Minibinder replacements against translation initiation factor 6

The target is translation initiation factor 6 from unclassified Candidatus Bathyarchaeota.

Target sequence: MTVILADIFGSPNIGVYCFACESWGAVPAGTTSKKRNNFAECLEVDVCEVSVASSNLLGIFLAGNSNGLALPKIIGEYELKTIKKSTSMNIEIMETEKTALGNLILANDHGALVDPTFSNSIIKKLEDLLQVEVVRGQISSFSYVGSLALATNKGVITHPLIRNNEREVIKNVLKVDVEPSTVNGGVPFIRSGLLATSRGAVTGPLTMGKELMVISQIMEL

Starting binder sequence: NADFDLDPDGNGDVSDVEWVVFVGSNEGSLTPANIEAVRKAMASPRFAALDPSLQKDIRKLFERAK

In silico complex, binder last:
């Protein structure tokens, strides 16, 4: 009931196309009302229909928490207007050449971990936007930390090859327990197959019993 | 591994996720070897079999990443 299986456009990779944080969600334009409502009911957030950079890749481009939403500099004017109408969160267009913010930022309402190559100026802007400490780090020695994990205020699920020192950084910064796993039957890019809040989770339809058990236990669902 | 690992599990399959993670995450840092490898992969039958909307989105990501 609090963890559901779903696809988007026939793809199991719901986190490539969709976005969620504790206070807000988004699905691509063209998502049926039934699917949008099902996601909104499960996650217990309002769900906006929008494109980003004229694309369906919302999970790749969006990052945020309950306090703020980071948008890539290539966001369209109408797309920004649509997002602003859908939420009272603070919104920042990030003036950086890094546009795939969802791949690069792992956040909850307690802390954030980001790609180590973000400038100090951008990190300060992210700290102000998200209202949490922002720390540079890696997961499994990769810098695209946002694609390799999914965080809520209850827990973090990560790439299965996460190093012990990386787990400790995440636990100390995001203030929640960390558990390595996969989604969609062995996919290690956790964000690609998982949308979650502290109240519910949507995972890809290939997600299997052990993976589902980890999601339920770590996210306290 | 070298400059490019579009197939990190080594099975010869490049998934939707691997495309968008690699291309999106490496904006401004793709080497000439990585650019050529992506071009060759985008000419493949496997890329042509991807959903047309995803193909379009991946091409946009790649043009920005070059």
């Amino acid at each position: 009931m609090t963890v559901i299986l779903a696809d988007i456009f026939g793809s199991p990779n719901i986190g490539v196309y969709c976005f969620a944080c504790e206070s807000w969600g988004a699905v691509p334009a063209g998502t049926t009302s039934k699917k949008r409502n099902n996601f909104a009911e499960c996650l217990e957030v309002d769900v906006c229909e929008v494109s980003v950079a004229s694309s369906n890749l919302l999970g790749i481009f969006l990052a945020g928490n309950s306090n703020g939403l980071a948008l890539p500099k290539i966001i369209g004017e109408y797309e920004l207007k649509t997002i602003k109408k859908s939420t009272s969160m603070n919104i920042e267009i990030m003036e950086t050449e890094k546009t795939a913010l969802g791949n690069l930022i792992l956040a909850n309402d307690h802390g954030a971990l980001v790609d180590p190559t973000f400038s100090n100026s951008i990190i300060k802007k992210l700290e102000d936007l998200l209202q949490v400490e922002v720390v540079r780090g890696q997961i499994s020695s990769f810098s695209y930390v946002g694609s390799l994990a999914l965080a809520t205020n209850k827990g973090v699920i990560t790439h299965p090859l996460i190093r012990n020192n990386e787990r400790e950084v995440i636990k100390n910064v995001l203030k929640v327990d960390v558990e390595p796993s996969t989604v969609n039957g062995g996919v290690p890019f956790i964000r690609s197959g998982l949308l979650a809040t502290s109240r519910g989770a949507v995972t890809g339809p290939l997600t299997m019993g052990k993976e589902l058990m980890v999601i339920s236990q770590i996210m306290e669902l | 591994n070298a400059d490019f690992d579009l197939d990190p599990d080594g099975n010869g399959d490049v998934s939707d996720v691997e495309w968008v993670v690699f291309v999106g995450s490496n904006e401004g840092s793709l080497t000439p070897a990585n650019i050529e490898a992506v071009r060759k992969a985008m000419a493949s039958p496997r890329f042509a079999a991807l959903d047309p909307s995803l193909q379009k989105d991946i091409r946009k990501l790649f043009e920005r990443a070059k």

All structures and binding effects here come from computation, not measurement.

1. The first mutant changes the binder's Ser25 to His and Glu27 to Leu, which in silico should lower affinity. In the starting design, Ser25 on helix 1 hydrogen-bonds to target Asn103 and lies against target Tyr144, while the loop residue Glu27 hydrogen-bonds to the backbone and side chain of target Thr99. The mutant cannot be placed reliably on the target. Leucine's side chain makes no hydrogen bonds and histidine needs more room than serine, so either could be responsible. The starting design remains the running best.

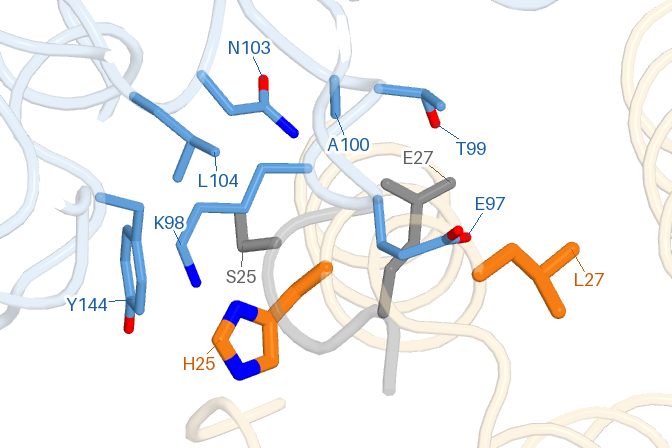
Ser25 to His and Glu27 to Leu, with old side chains in gray, new ones in orange, and target residues including Thr99, Asn103 and Tyr144 in blue. Each close-up shows one of several predicted models, with close polar atoms joined by dashes; the description keeps to bonds found in a majority of the models.

2. For Asn11 to Asp with Glu18 to Asp, the predicted binding outlook is negative. Binder Asn11 sits in a loop without lasting target contact, whereas Glu18 on helix 1 rests against target Phe189. Aspartate keeps glutamate's charge but is one methylene shorter, so it may fall short of that ring. The mutant has no dependable bound model in which to check this, and neither replacement is kept.

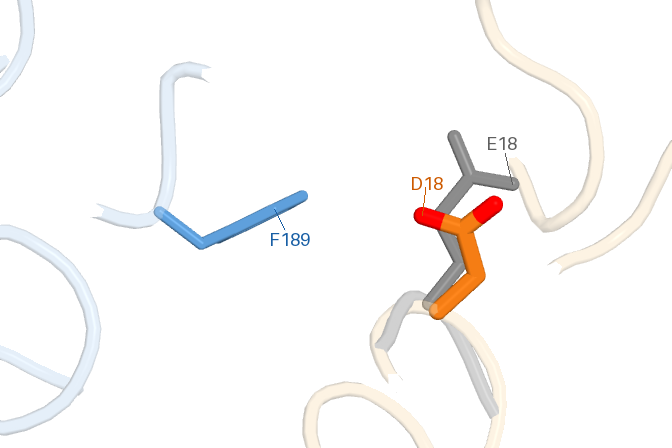
Glu18 to Asp beside target Phe189.

3. Replacing Ala2 with Phe and Ser25 with Asn weakens predicted affinity. The binder's loop residue Ala2 has no consistent partner in the running best. At position 25, asparagine is still polar, but its larger amide may not fit where the serine hydroxyl meets target Asn103. The mutant's placement is uncertain, an effect of the new phenylalanine cannot be excluded, and the pair is dropped.

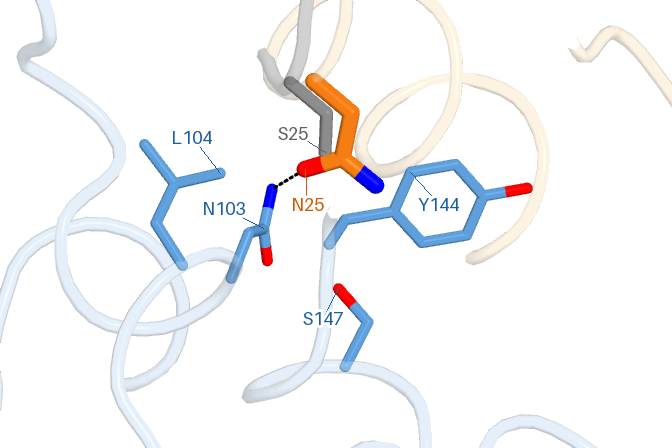
Ser25 to Asn among target Asn103, Leu104, Tyr144 and Ser147.

4. With Val21 to Ile and Glu27 to Trp, engagement with the target is expected to fade. Binder Val21 on helix 1 nestles against target Tyr144, Ser147 and Phe189, a largely aromatic patch suited to a compact nonpolar group. Isoleucine adds bulk there, and tryptophan removes the carboxylate that bonds to target Thr99. Either could explain why no convincing complex emerges. The running best is unchanged.

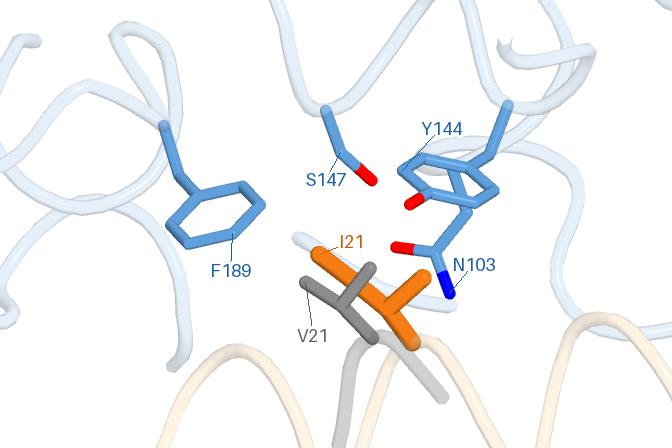
Val21 to Ile with target Asn103, Tyr144, Ser147 and Phe189.

5. Val17 to Ala with Arg64 to Asn is predicted to impair binding. Binder Val17 on helix 1 fits against target Asn13, Phe189 and Ser192, and binder Arg64 on helix 4 leans on target Ile74. Both replacements shorten a contacting side chain, plausibly giving up buried surface in separate parts of the interface. The mutant finds no clear position on the target and is set aside.

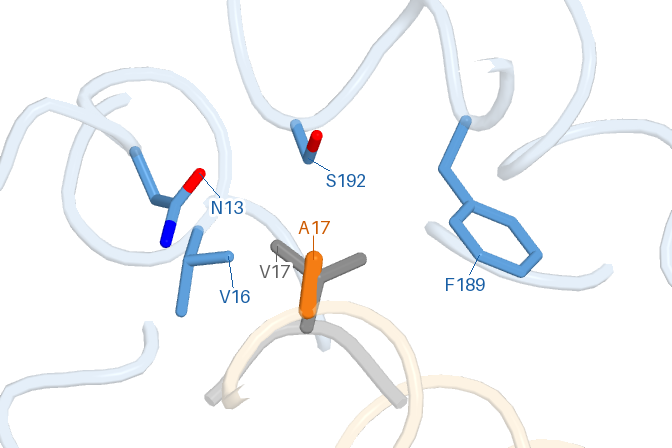
Val17 to Ala near target Asn13, Val16, Phe189 and Ser192.

6. After Asn34 to Gln and Arg39 to Glu, computed binding improves greatly. Both positions lie on binder helix 2, and neither holds a target contact before or after. Elsewhere, binder Asp57 loses its hydrogen bond to the backbone of target Asn56, so the contacts do not explain the gain. Glutamine favors helices more than asparagine does, and the charge reversal makes the binder more negative, so an effect on folding or electrostatics is possible. This mutant becomes the running best.

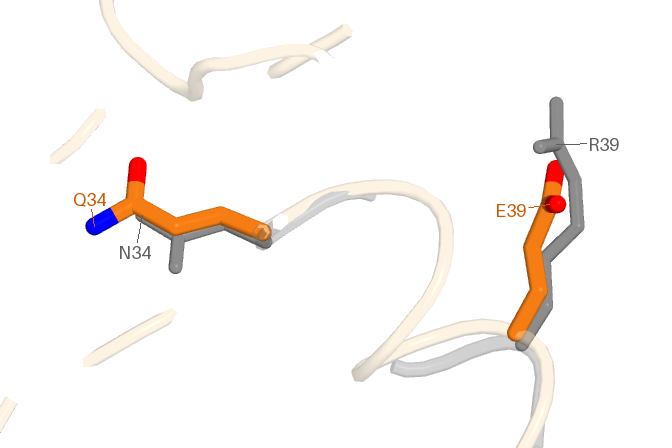
Asn34 to Gln and Arg39 to Glu, with no target residue near enough to draw.

7. In silico, Asn1 to Phe with Gly24 to Trp should lower affinity sharply. Binder Asn1 has no regular target partner, but Gly24 on helix 1 just brushes target Ala100 and Asn103. Glycine may let the helix approach closely here, leaving no room for an indole ring. The mutant's bound arrangement is unresolved, so crowding remains an inference. Neither replacement is kept.

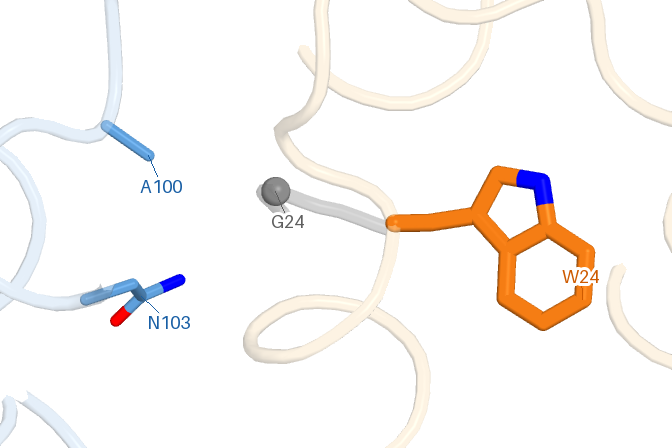
Gly24 to Trp near target Ala100 and Asn103, with the mutant laid onto the earlier design's pose.

8. For Val21 to Ile with Ser25 to Phe, the modelled binding outlook is strongly negative. These binder positions are a turn apart on helix 1, and both original residues touch target Tyr144. Phenylalanine removes the hydroxyl that bonds to target Asn103, and enlarging both neighbors may overfill their shared surface. No reliable complex is obtained, and the running best stands.

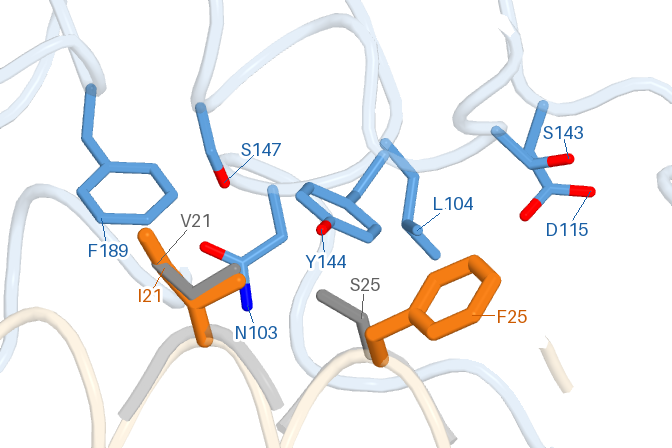
Val21 to Ile and Ser25 to Phe with target residues including Asn103, Tyr144, Ser147 and Phe189.

9. Asp13 to Glu with Glu27 to Thr greatly weakens predicted affinity. Binder loop position 13 has no stable target contact in either form. Binder Thr27 only grazes target Glu97 and Thr99, and the hydrogen bonds to Thr99 are gone. Binder Phe22 gains contact with target Tyr144, evidently without making up the difference. Threonine seems too short to stand in for glutamate, although the pair does not isolate that effect. Both are discarded.

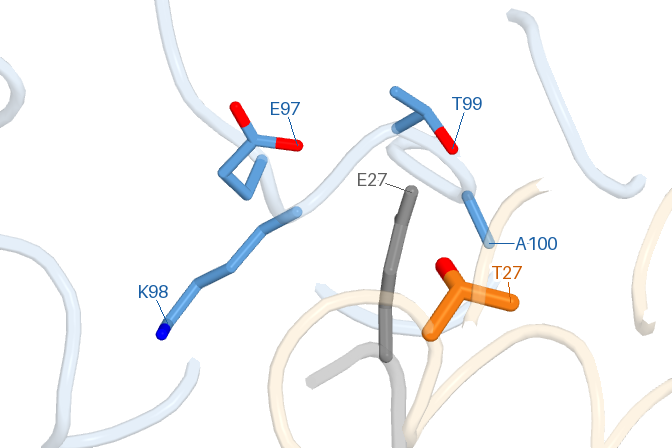
Glu27 to Thr beside target Glu97, Lys98, Thr99 and Ala100.

10. With Asp13 to Tyr and Gly24 to Val, engagement is expected to fade markedly. Binder Asp13 has no persistent target contact to lose, while valine puts a branched side chain where glycine skims target Ala100 and Asn103. The mutant cannot be positioned with confidence. As with tryptophan, lack of space at position 24 is a reasonable but unproven explanation, and the running best stays.

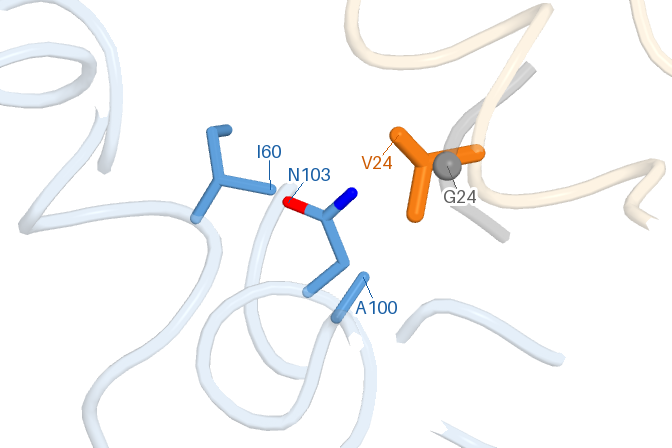
Gly24 to Val near target Ile60, Ala100 and Asn103.

11. Val14 to Ile with Val17 to Asn is predicted to impair binding severely. The binder's loop residue Val14 does not consistently meet the target. At position 17, asparagine brings a polar amide to the spot beside target Phe189, where it may shed water without finding good hydrogen-bond partners. The model leaves the new contacts undetermined, and the mutant is dropped.

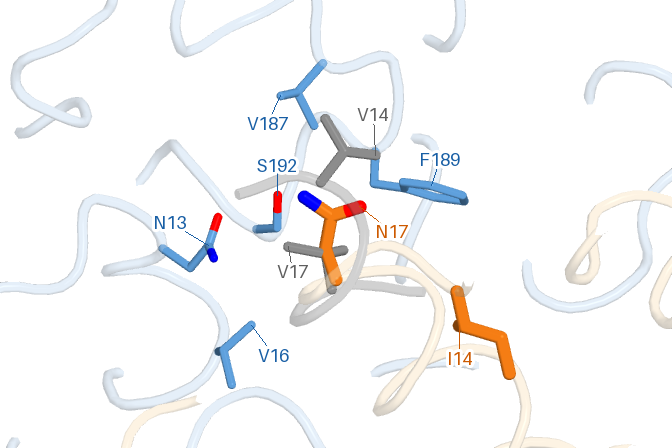
Val17 to Asn and Val14 to Ile with target Asn13, Val16, Val187, Phe189 and Ser192.

12. After Val17 to Phe and Leu54 to Pro, computed binding deteriorates greatly. The binder shifts, and its Phe17 meets target Asn13 and Val16 but not Phe189 or Ser192. On binder helix 4, Leu54 only skims target Tyr17 and Leu57, whereas Pro54 sits against target Phe9 and Tyr17. Binder Ser53 and Asp57 gain hydrogen bonds to target Asn56. However, binder Val20 loses its contact with target Val16 and its backbone bond to target Asn103, and binder Val21 leaves target Phe189. The larger ring may displace helix 1, or proline may distort helix 4. Neither is kept.

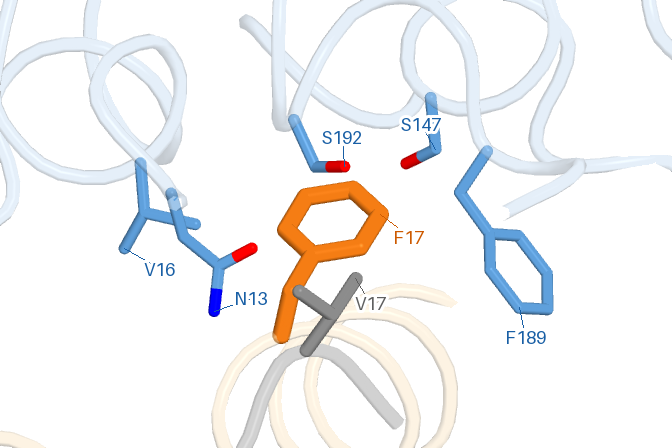
Val17 to Phe among target Asn13, Val16, Ser147, Phe189 and Ser192.

13. In silico, Val21 to Ile with Pro52 to Lys should lower affinity substantially. Binder Ile21 retains the contacts with target Tyr144, Ser147 and Phe189, position 52 on binder helix 4 has no lasting partner either way, and binder Asp16 gains a hydrogen bond to target Asn13. These contacts do not account for the loss. Isoleucine may fit less comfortably, or proline may help shape helix 4. The running best is unchanged.

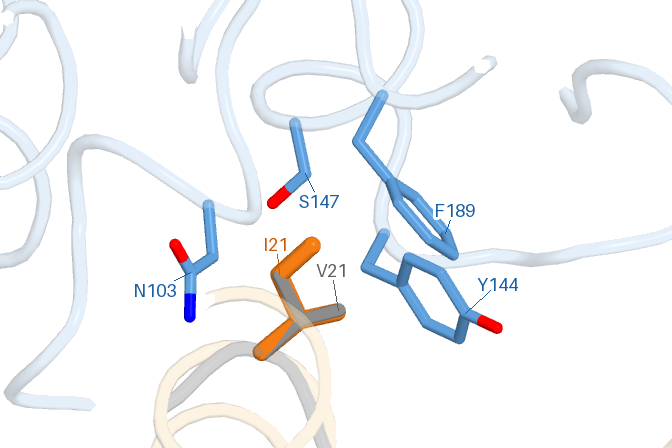
Val21 to Ile beside target Asn103, Tyr144, Ser147 and Phe189.

14. For Gly24 to Phe with Asp57 to Asn, the predicted binding outlook is strongly negative. Binder Asp57 on helix 4 lies against target Ser55 and Leu57, and asparagine preserves its size while removing its charge. Phenylalanine again adds bulk where binder Gly24 approaches target Ala100 and Asn103. No trustworthy bound structure results, and crowding cannot be separated from the charge change. Both replacements are dropped.

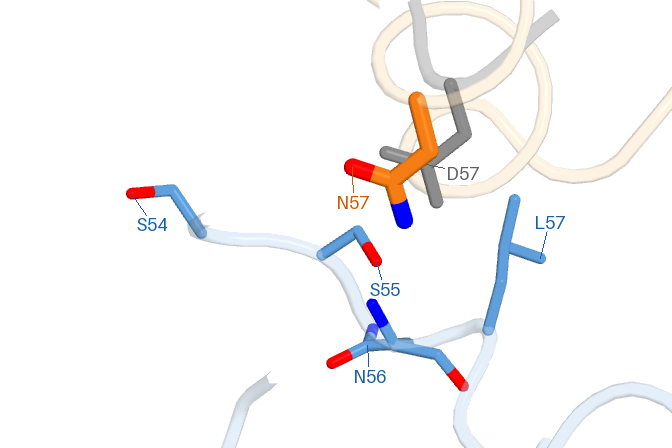
Asp57 to Asn next to target Ser54, Ser55, Asn56 and Leu57.

15. Asn11 to Asp with Val23 to Leu improves predicted affinity. Neither binder position touches the target steadily before or after, but binder Glu27 now also rests against target Lys98. Leucine suits a helix better than valine and might steady helix 1 and the following loop. Asn11 to Asp is evidently tolerated here, which hints that Glu18 to Asp is the costly part of mutant 2, although the backgrounds differ. Both replacements enter the running best.

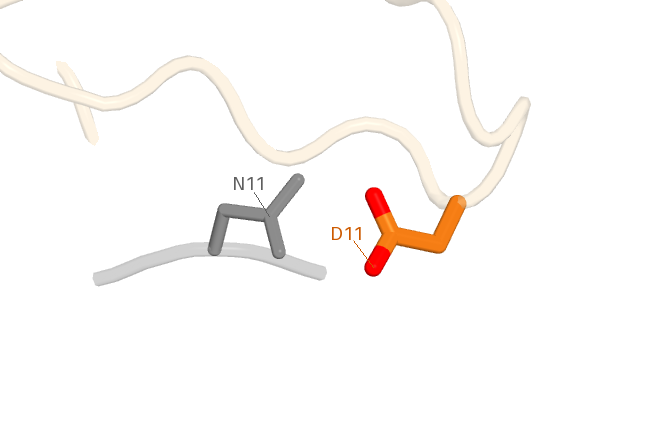
Asn11 to Asp, with the old binder laid onto the new pose and no target residue near enough to draw.

16. With Glu27 to Gln and Asp57 to Met, engagement is expected to fade steeply. Binder Glu27 lies against target Lys98 and hydrogen-bonds to target Thr99. Glutamine has the same reach, but loses the charge and swaps an acceptor oxygen for a donor group. Methionine puts a longer, nonpolar chain by target Ser55 and Leu57. Either lost carboxylate could matter, as the mutant has no well-defined placement. The running best stands.

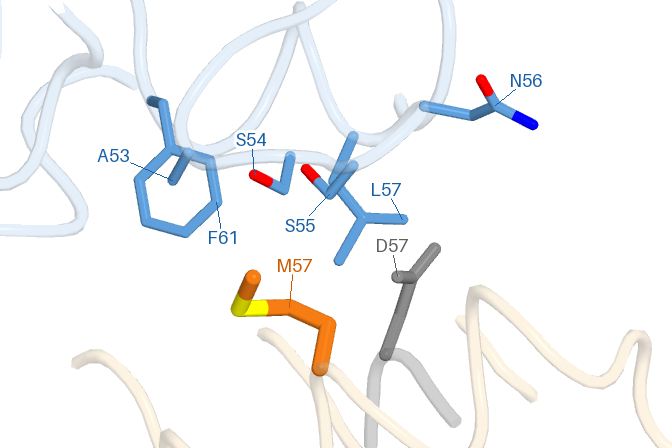
Asp57 to Met with target residues including Ser55, Asn56, Leu57 and Phe61.

17. Asp5 to Glu with Trp19 to Tyr is predicted to improve binding. Binder position 5, in a loop, stays acidic, and position 19, on helix 1, stays aromatic. Neither has sustained target contact in either form. Elsewhere, binder Asp16 gains a hydrogen bond to target Asn13, and binder Asp57 regains its bond to the backbone of target Asn56. This suggests an indirect adjustment that cannot be assigned to either replacement alone. Both are carried forward.

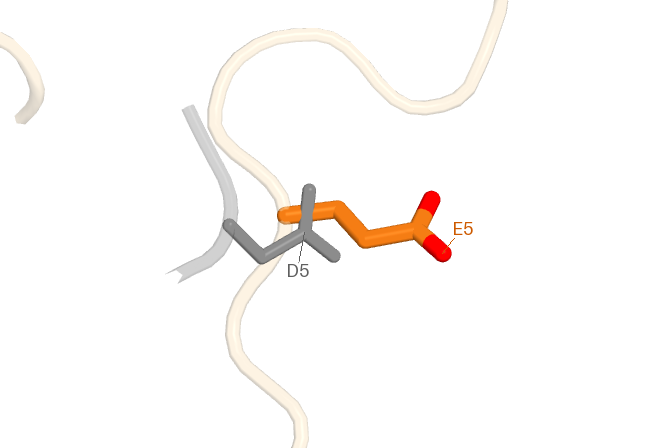
Asp5 to Glu, with no target residue close enough to show.

The overall best is mutant 17, which has a confidently modelled interface and is predicted to bind far better than the starting design. It carries Asp5 to Glu, Asn11 to Asp, Trp19 to Tyr, Val23 to Leu, Asn34 to Gln and Arg39 to Glu.

Final binder sequence: NADFELDPDGDGDVSDVEYVVFLGSNEGSLTPAQIEAVEKAMASPRFAALDPSLQKDIRKLFERAK

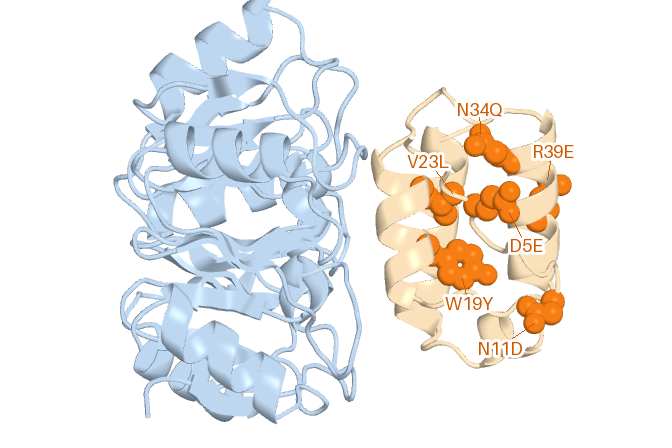
The final complex, with the target in pale blue, the binder in pale orange and the side chains that differ from the start as orange spheres.

The predictions favor a binder whose helix 1 presents compact nonpolar side chains: Val17 against target Asn13, Phe189 and Ser192, Val20 against target Val16 and Ile60, and Val21 against target Tyr144, Ser147 and Phe189. Around these, they favor the reach of Glu18 toward target Phe189, glycine at 24, a small hydroxyl at 25 for target Asn103, and a full-length carboxylate at 27 for target Lys98 and Thr99. Binder Asp16 adds a hydrogen bond to target Asn13, and binder Ala2 touches target Phe142.

On helix 4, the favored design uses polar Ser53, Asp57 and Lys60 to hydrogen-bond with the target loop from Ser54 to Asn56. Binder Leu61 covers target Leu57 and Phe61, and the long chain of binder Arg64 reaches target Ile74.

The predictions argue against added bulk at binder positions 21, 24 and 25, a smaller, larger or polar substitute for Val17, and loss of the acids at 27 and 57, though each of these lessons rests on paired replacements. They favor keeping the contacting face intact and varying the positions around it, since every predicted gain comes from residues without steady target contact of their own.